# Substitutions in a minibinder against DinB

The target was the damage-inducible protein DinB from Flavobacteriaceae, possibly a single domain of it. Its site combined polar, histidine-rich helices with neighbouring loops and strands bearing hydrophobic side chains. Structures and outcomes alike were computed, not measured, so every verdict on binding is a prediction.

Target sequence: MKYLFEYNWKVRDEWLNYLIQVPKEELIKKRIGGLGSIQETLFHIVKVEHNWIRDLKNEPISSLTYDAKTYDLDTLKKLSEEFRQEVKGYIDSWDGSKEFKSLHLLVGANEIRCTYGEALMHIIAHEIHHMGQLSIWSRELGLRPISSNLIHKNIMLKH

Starting binder, 86 residues: SEDEAMDALLADDDVRDAIVDIVRDYLEAGREVDGRTVLRELRRRNGYAEGLDDEQQERLAEKIQYRYGHIIVPSDEIYLDRFGDF

Structure prediction before any mutation:
């Protein structure tokens, strides 16, 4: 499980760095197939990851609200690095004992019942799906996407 | 300390489950809920936090409001704090 978080973080960091070359109006431009824009989608990825970890820890979630002027790429890089310290701390302490433990939440008006393991898998899968959206949008901009090939990311060979 | 004991109580997963049940019941009934309401229901339904004086109860209700504020005051934006629109 932790290696898929590391994979996602590596791909995310590559996207954040790669997108510096893109004009700001293209980063905030509303697009088909998601949360509107490239920039808002990156904010959403970072916030969703952190808020699920807060739920698993039974701690308050963040009250951050997206704003295109506030959450530019530089701010998103800093936010991602800051939140990742807490997320990594939880993942490093994960021993699998809660994999099938029931988790019961209210998310907005929606009652959610899942397991702690499912919540972690959801975080991983959710970001991967959004990275697919970034890949499509980058091609619309005439850019080659960041590779999502896990095999090329050196995730496990350093062990 | 008293604050540490209150924080430990509110960090308990069984307490979170009880709070979720209370808030869900109030939302389904169209009733308003706040930290004081949650504390009253936790005491009545589950026997938590017995033996607290009025000042202690007010402080615990404030801690509930802070820690569980996103549950107590839900908004449509909270859904996208956990899920995507794929």
């Amino acid at each position: 499980m932790k290696y898929l978080f590391e994979y996602n973080w590596k791909v995310r960091d590559e996207w954040l760095n790669y997108l510096i070359q893109v004009p700001k109006e293209e980063l905030i431009k509303k697009r088909i197939g998601g949360l509107g824009s490239i920039q808002e989608t990156l904010f959403h990825i970072v916030k969703v990851e952190h808020n699920w970890i807060r739920d698993l820890k039974n701690e308050p979630i963040s009250s951050l609200t997206y704003d295109a002027k506030t959450y530019d790429l530089d701010t998103l890089k800093k936010l991602s690095e800051e939140f990742r310290q807490e997320v990594k701390g939880y993942i490093d302490s994960w021993d699998g004992s809660k994999e099938f433990k029931s988790l019961h939440l209210l998310v907005g008006a929606n009652e959610i019942r899942c397991t702690y393991g499912e919540a972690l898998m959801h975080i991983i899968a959710h970001e991967i799906h959004h990275m697919g959206q970034l890949s499509i949008w980058s091609r619309e901009l005439g850019l080659r996407p960041i590779s999502s090939n896990l095999i090329h990311k050196n995730i496990m060979l350093k062990h | 300390s008293e604050d540490e004991a209150m924080d430990a109580l509110l960090a308990d997963d069984d307490v979170r489950d009880a709070i979720v049940d209370i808030v869900r019941d109030y939302l389904e009934a169209g009733r308003e809920v706040d930290g004081r309401t949650v504390l009253r229901e936790l005491r009545r339904r589950n026997g938590y936090a017995e033996g607290l004086d009025d000042e202690q109860q007010e402080r615990l209700a404030e801690k509930i409001q802070y820690r569980y504020g996103h549950i107590i005051v839900p908004s449509d934006e909270i859904y996208l704090d956990r899920f995507g629109d794929f």

Substituted residues always belong to the binder, and the partners they touch to the target.

## 1. I78T, R82Y, G84Y

In the binder's fifth helix, Ile78 lay against target Val107 and Gly108, while Arg82 packed on Trp52 and salt-bridged Asp55. Gly84, in the tail, made little contact. The three substitutions improved predicted binding and became the working design.

Thr78 kept Val107, and Tyr82 kept Trp52 while hydrogen-bonding to Asp55. Tyr84 reached Leu35, His130 and the Gly34 backbone. Filling space that glycine left empty plausibly helped, though no substitution was tested alone.

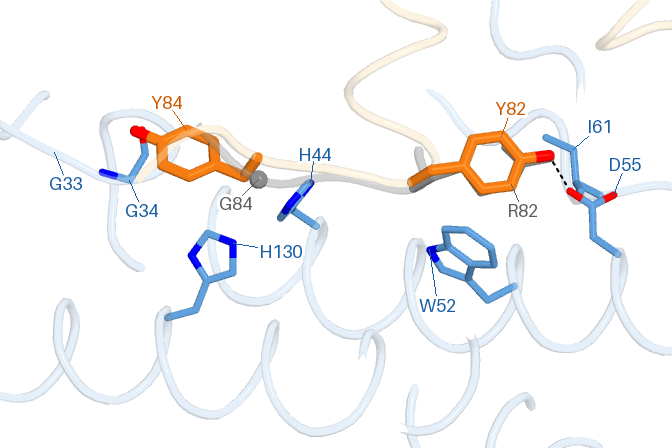
R82Y and G84Y near target Gly34, Trp52, Asp55 and His130, with old side chains gray, new ones orange and target residues blue. Only one of the repeated predictions is pictured each time, with dashes for its possible hydrogen bonds; the text goes by what most predictions agree on, which may be fewer bonds.

## 2. L10V, Y66A, L80T, F86R

Leu10 made a backbone hydrogen bond with target Asn58, Tyr66 rested on Pro60, Leu80 met His44, and the terminal Phe86 covered His126, His129, His130 and Gln133. Introducing these substitutions gave far looser predicted binding.

No reliable pose emerged. Losing two aromatic rings together may have removed too much packing.

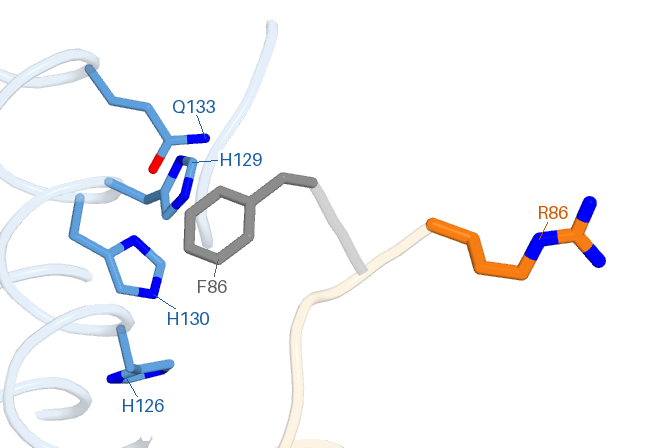
F86R, overlaid on the earlier pose, with target His126, His129, His130 and Gln133.

## 3. A11L, I71L, Y82F

Ala11 shared a backbone hydrogen bond with target Asn58, Ile71 packed against Leu106, and Tyr82 hydrogen-bonded to Asp55. Under these substitutions, modelled binding was much worse.

The binder could not be placed with confidence. Phenylalanine lacks the hydroxyl suited to Asp55, but either new leucine could also have been responsible.

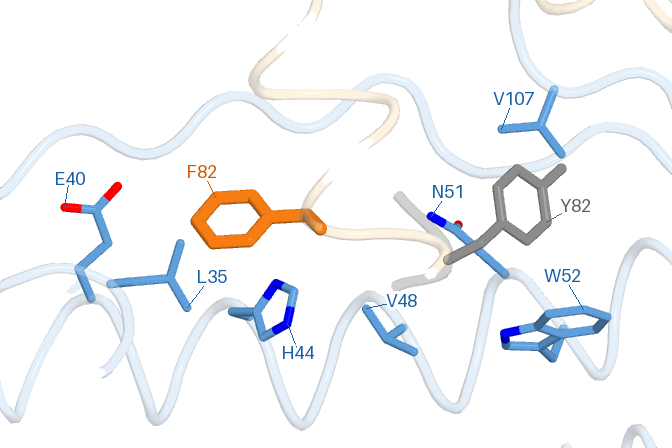
Y82F, overlaid on the earlier pose, with target Val48, Asn51, Trp52 and Val107.

## 4. Y66E, Y84R, F86Y

Tyr66 contacted target Pro60, Tyr84 lay on Gly34, Leu35 and His130, and Phe86 covered the histidine cluster. With these substitutions, the predicted complex weakened sharply.

Its geometry was uncertain. Two charged side chains had replaced packing rings, possibly a poor trade near proline and leucine.

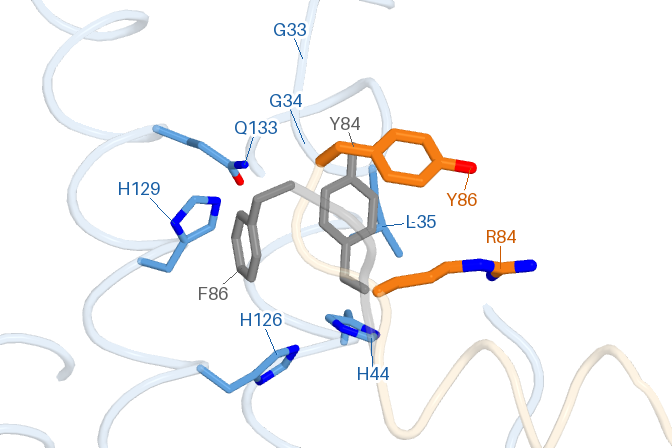
Y84R and F86Y with target Gly34, Leu35, His126 and His129.

## 5. M6F, Y82R, F86Y

Met6 had no lasting target contact, Tyr82 sat against Trp52 and Asp55, and Phe86 spanned three histidines and Gln133. This binder was predicted to bind more weakly than the working design.

Phe6 made no steady contact either. Arg82 restored the Asp55 salt bridge, but Tyr86 packed only on His129, and binder Tyr84 lost its bond to Gly34. The rearranged tail may have been the cost.

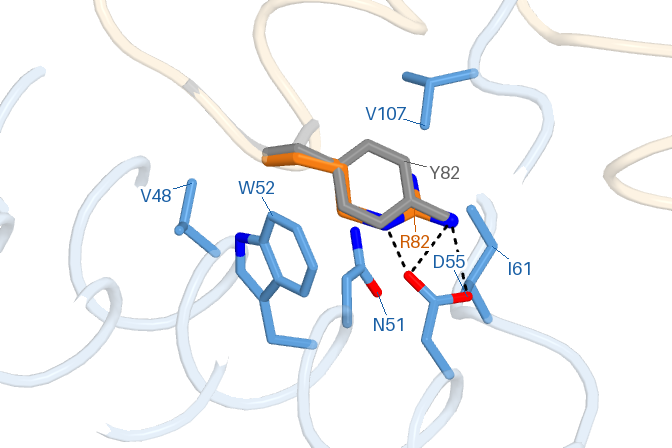
Y82R with target Asn51, Trp52, Asp55 and Ile61.

## 6. L27F, Y68F, L80I, D81G

Leu27 grazed target Leu106, Tyr68 hydrogen-bonded to Asn58, Leu80 packed on His44, and Asp81 paired with Lys47. Swapping in all four left a far weaker predicted binder.

No dependable pose was found. The substitutions removed a hydroxyl and a carboxylate that had target partners, and glycine may have loosened the fifth helix.

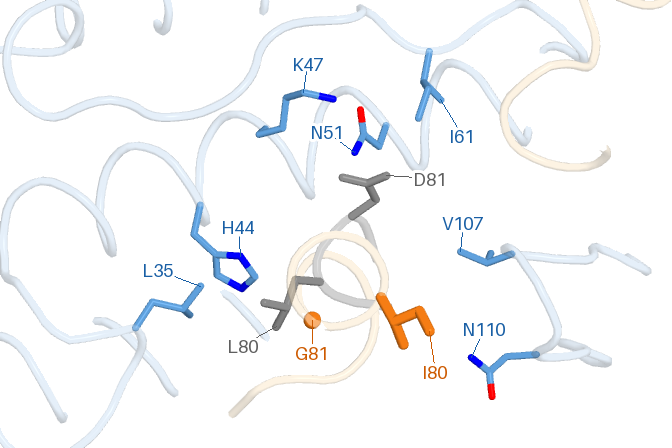
L80I and D81G with target Leu35, His44, Lys47 and Asn51.

## 7. P74R, L80E, Y82F

Pro74, in a loop, touched target Gly108, Leu80 met His44, and Tyr82 bonded to Asp55. The substitutions weakened predicted binding.

Arg74 gained a hydrogen bond to the Ala109 backbone, but Glu80 only brushed His44. Phe82 kept its packing without the Asp55 hydrogen bond. These losses probably outweighed the gain.

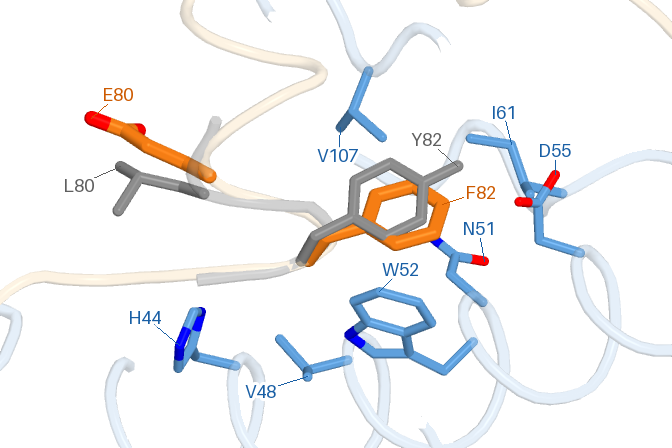
Y82F and L80E with target His44, Val48, Trp52 and Asp55.

## 8. R24N, Y82R, F86I

Arg24, in the second helix, packed on target Leu106 and salt-bridged Glu111, although it lay near the like-charged Arg113. Tyr82 contacted Trp52 and Asp55, and Phe86 the histidines. Introducing the substitutions loosened modelled binding greatly.

The pose was unresolved. Asparagine cannot form a salt bridge, and isoleucine offers histidines no flat ring, so either may have contributed.

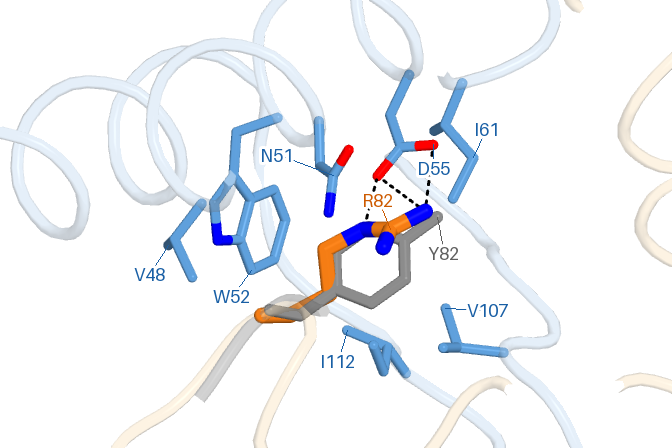
Y82R with target Trp52, Asp55, Val107 and Ile112.

## 9. L10M, R16F, Y66H

Leu10 met target Asn58 and Tyr66 met Pro60. Arg16, in the second helix, hydrogen-bonded to Tyr116 and the Asp55 backbone. Under these substitutions, predicted binding was far worse.

No convincing pose resulted. Phenylalanine's ring cannot donate arginine's hydrogen bonds, making R16F a likely cause.

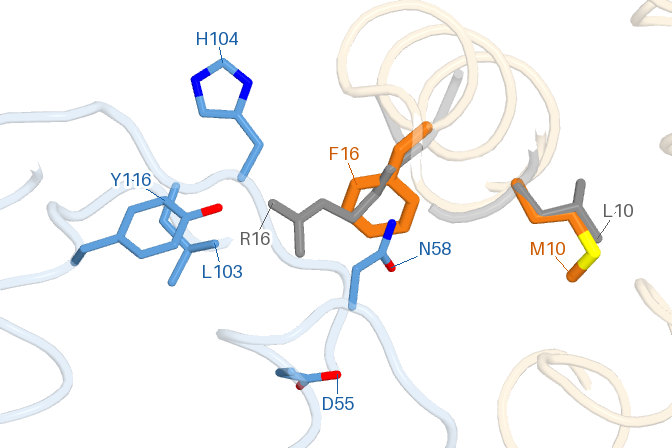
R16F and L10M, overlaid on the earlier pose, with target Asp55, Asn58 and Tyr116.

## 10. Y79Q, Y82R, F86L

Tyr79 skimmed target Val107, Tyr82 engaged Trp52 and Asp55, and Phe86 lay across the histidines. Owing to these substitutions, the modelled complex weakened.

Gln79 packed on Val107 and bonded to Asn110, and Arg82 paired with Asp55. Leu86, however, held no steady contact, suggesting that the new polar interactions could not make up for the missing ring.

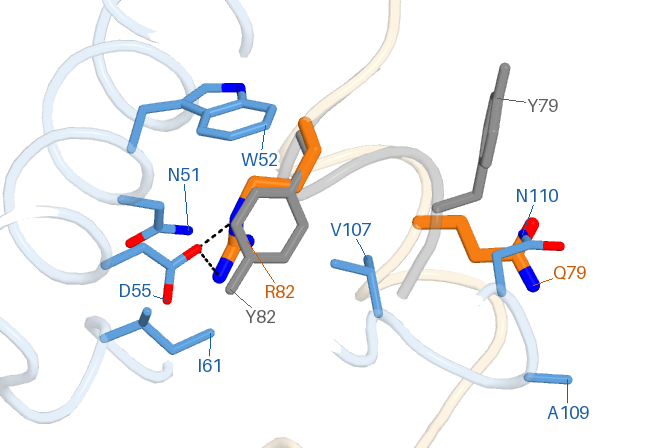
Y82R and Y79Q with target Trp52, Asp55, Val107 and Asn110.

## 11. R16S, F83Y, F86I

Arg16 bridged target Asp55 and Tyr116, Phe83 packed among Trp52, Val107 and His122, and Phe86 covered the histidine cluster. This variant was predicted to bind much more weakly than the working design.

Its placement was unreliable. Serine was probably too short to span arginine's partners, and the terminal ring was gone too.

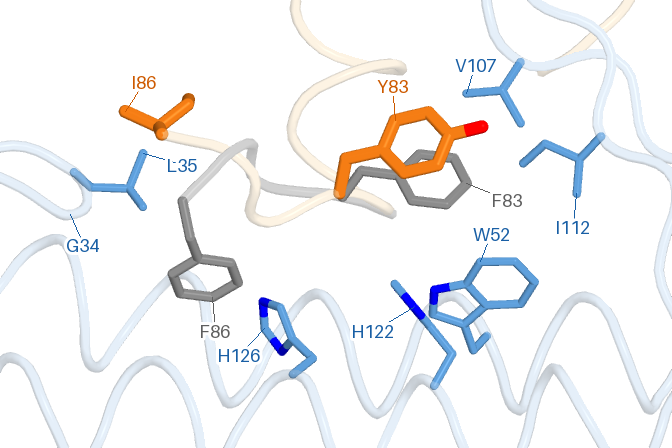
F83Y and F86I with target Trp52, Val107, His122 and His126.

## 12. I19V, Y66A, Y79E, L80R

Ile19 had no steady partner, Tyr66 packed on target Pro60, Tyr79 skimmed Val107, and Leu80 met His44. Swapping in these four produced a stronger predicted binder, which became the working design.

Arg80 salt-bridged Glu40, while Glu79 packed on Val107 and bonded to Asn110. These complementary pairings plausibly drove the gain. Val19 stayed out of contact and Ala66 hardly reached Pro60, so the ring at 66, also removed in step 2, appeared dispensable here.

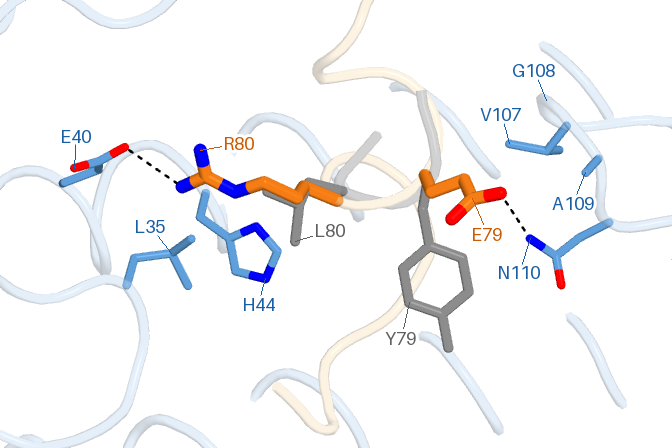
L80R and Y79E with target Glu40, His44, Val107 and Asn110.

## 13. R16Y, A66V, D81N, F83G

Arg16 bonded to target Asp55 and Tyr116, Ala66 grazed Pro60, Asp81 paired with Lys47, and Phe83 contacted His44 and Ile112. The substitutions greatly weakened predicted binding.

No trustworthy pose emerged. Losing Arg16's hydrogen bonds and Asp81's charge together may have detached two separate anchors.

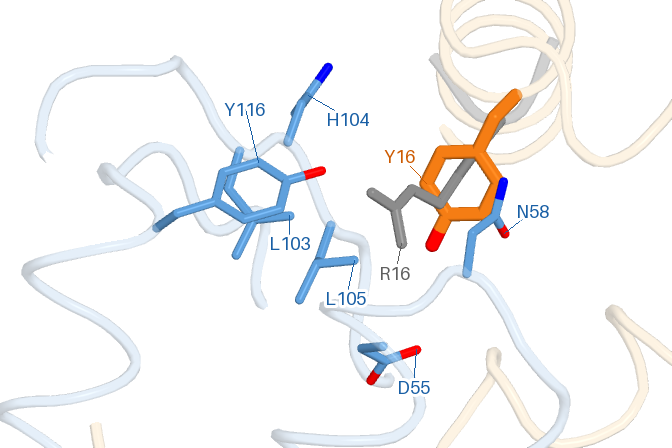
R16Y, overlaid on the earlier pose, with target Asp55, Asn58, Leu105 and Tyr116.

## 14. G51D, V73N, F83Q

Gly51 and Val73 sat in loops without steady target contact. Phe83 packed on target Ile112 and made a backbone hydrogen bond with His44. Introducing these substitutions gave far tighter predicted binding and a new working design.

Asp51 and Asn73 had no steady partners, and Gln83 only brushed Asn110, so their own contacts did not explain the gain. Elsewhere, binder Glu77 gained a salt bridge with Lys47, Asp13 a hydrogen bond to Asn58, and Pro74 packing on Val107. The effect may have been indirect, through loop shape.

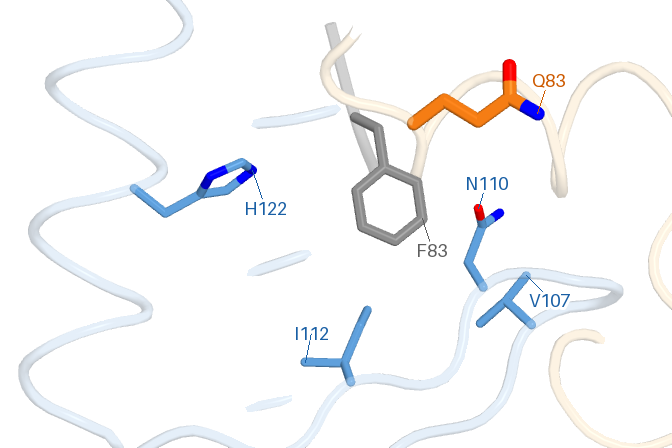
F83Q with target Val107, Asn110, Ile112 and His122.

## 15. R16H, V20I, I71V

Arg16 linked target Asp55, Asn58, Leu105 and Tyr116, Val20 packed on His104 and Leu105, and Ile71 on Leu106. Under these substitutions, modelled binding was much worse.

Ile20 and Val71 both packed on Leu106, but His16 bonded only to the His104 backbone. Binder Asp13 also lost its bonds to Asn58 and Tyr116. Disruption of this polar network was the likeliest cause.

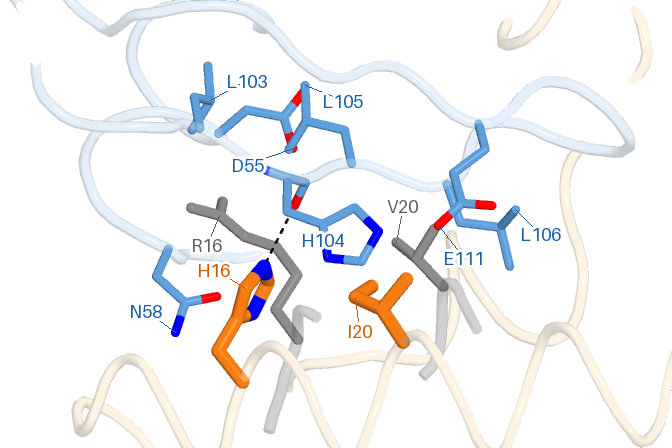
R16H and V20I with target Asp55, Asn58, His104 and Leu106.

## 16. R80Y, D81P, F86W

Arg80 paired with target Glu40, Asp81 with Lys47 and His44, and Phe86 packed on His129, His130 and Gln133. With these substitutions, the predicted complex weakened sharply.

The pose shifted. Trp86 reached four histidines, but Tyr80 lay against Val107, Asn110 and Ile112, and Pro81 scarcely met His44. Two lost salt bridges and a proline in the helix probably outweighed the added packing.

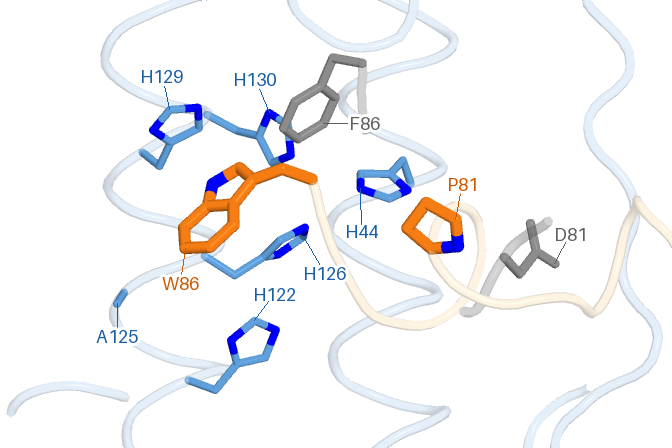
F86W and D81P, with the old binder overlaid on the new pose, near target His44, His122, His126 and His129.

## 17. T78M, E79W, Y82I

Thr78 grazed target Ile61 and Val107, Glu79 hydrogen-bonded with Ala109 and Asn110, and Tyr82 packed on Trp52 and bonded to Asp55. This binder was predicted to bind far more weakly than the working design.

It had no credible pose. Three polar side chains had become largely hydrophobic, likely sacrificing hydrogen bonds, and tryptophan may have crowded the target loop.

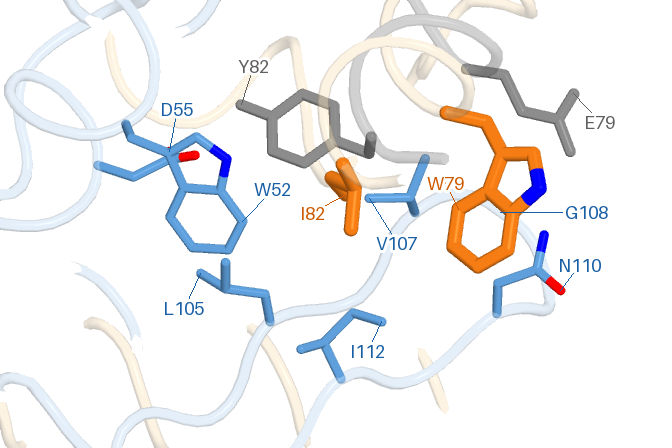
Y82I and E79W with target Trp52, Asp55, Gly108 and Asn110.

## What the predictions favored

The best design came from step 14 and carried the substitutions of steps 1, 12 and 14. Its modelled interface was confident, and its predicted binding far better than at the start.

Final sequence: SEDEAMDALLADDDVRDAVVDIVRDYLEAGREVDGRTVLRELRRRNGYAEDLDDEQQERLAEKIQARYGHIINPSDETERDYQYDF

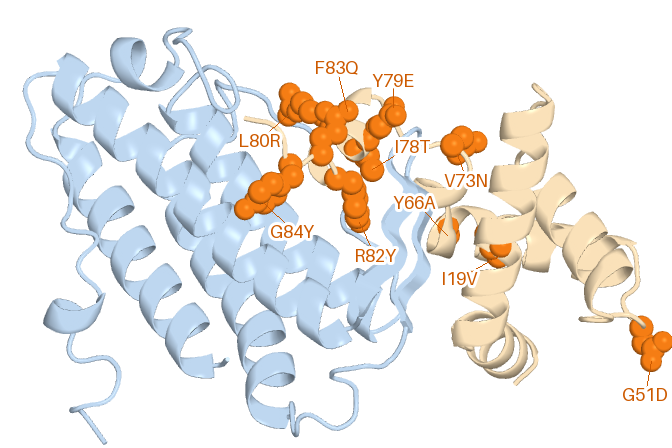
The final complex, with the target pale blue, the binder pale orange and side chains differing from the start as orange spheres.

Because substitutions came in groups, these preferences are inferences. The predictions favored a long hydrogen-bond donor, arginine, at binder position 16, working with Asp13 around target Asp55, Asn58 and Tyr116. Aliphatic residues at 20, 23 and 71 covered target Leu105 and Leu106. The fifth helix favored matched charges, with Glu77 and Asp81 facing target Lys47 and Arg80 facing Glu40, while Glu79 bonded to the target loop at Ala109.

Rings suited three binder positions: tyrosine at 82 for target Trp52 and Asp55, and tyrosine at 84 and phenylalanine at 86 for the histidines. Positions 66 and 83 did not need theirs. The substitutions to avoid were those replacing Arg16, Asp81, Tyr82 or Phe86, since every variant that did so was predicted to bind worse than the working design.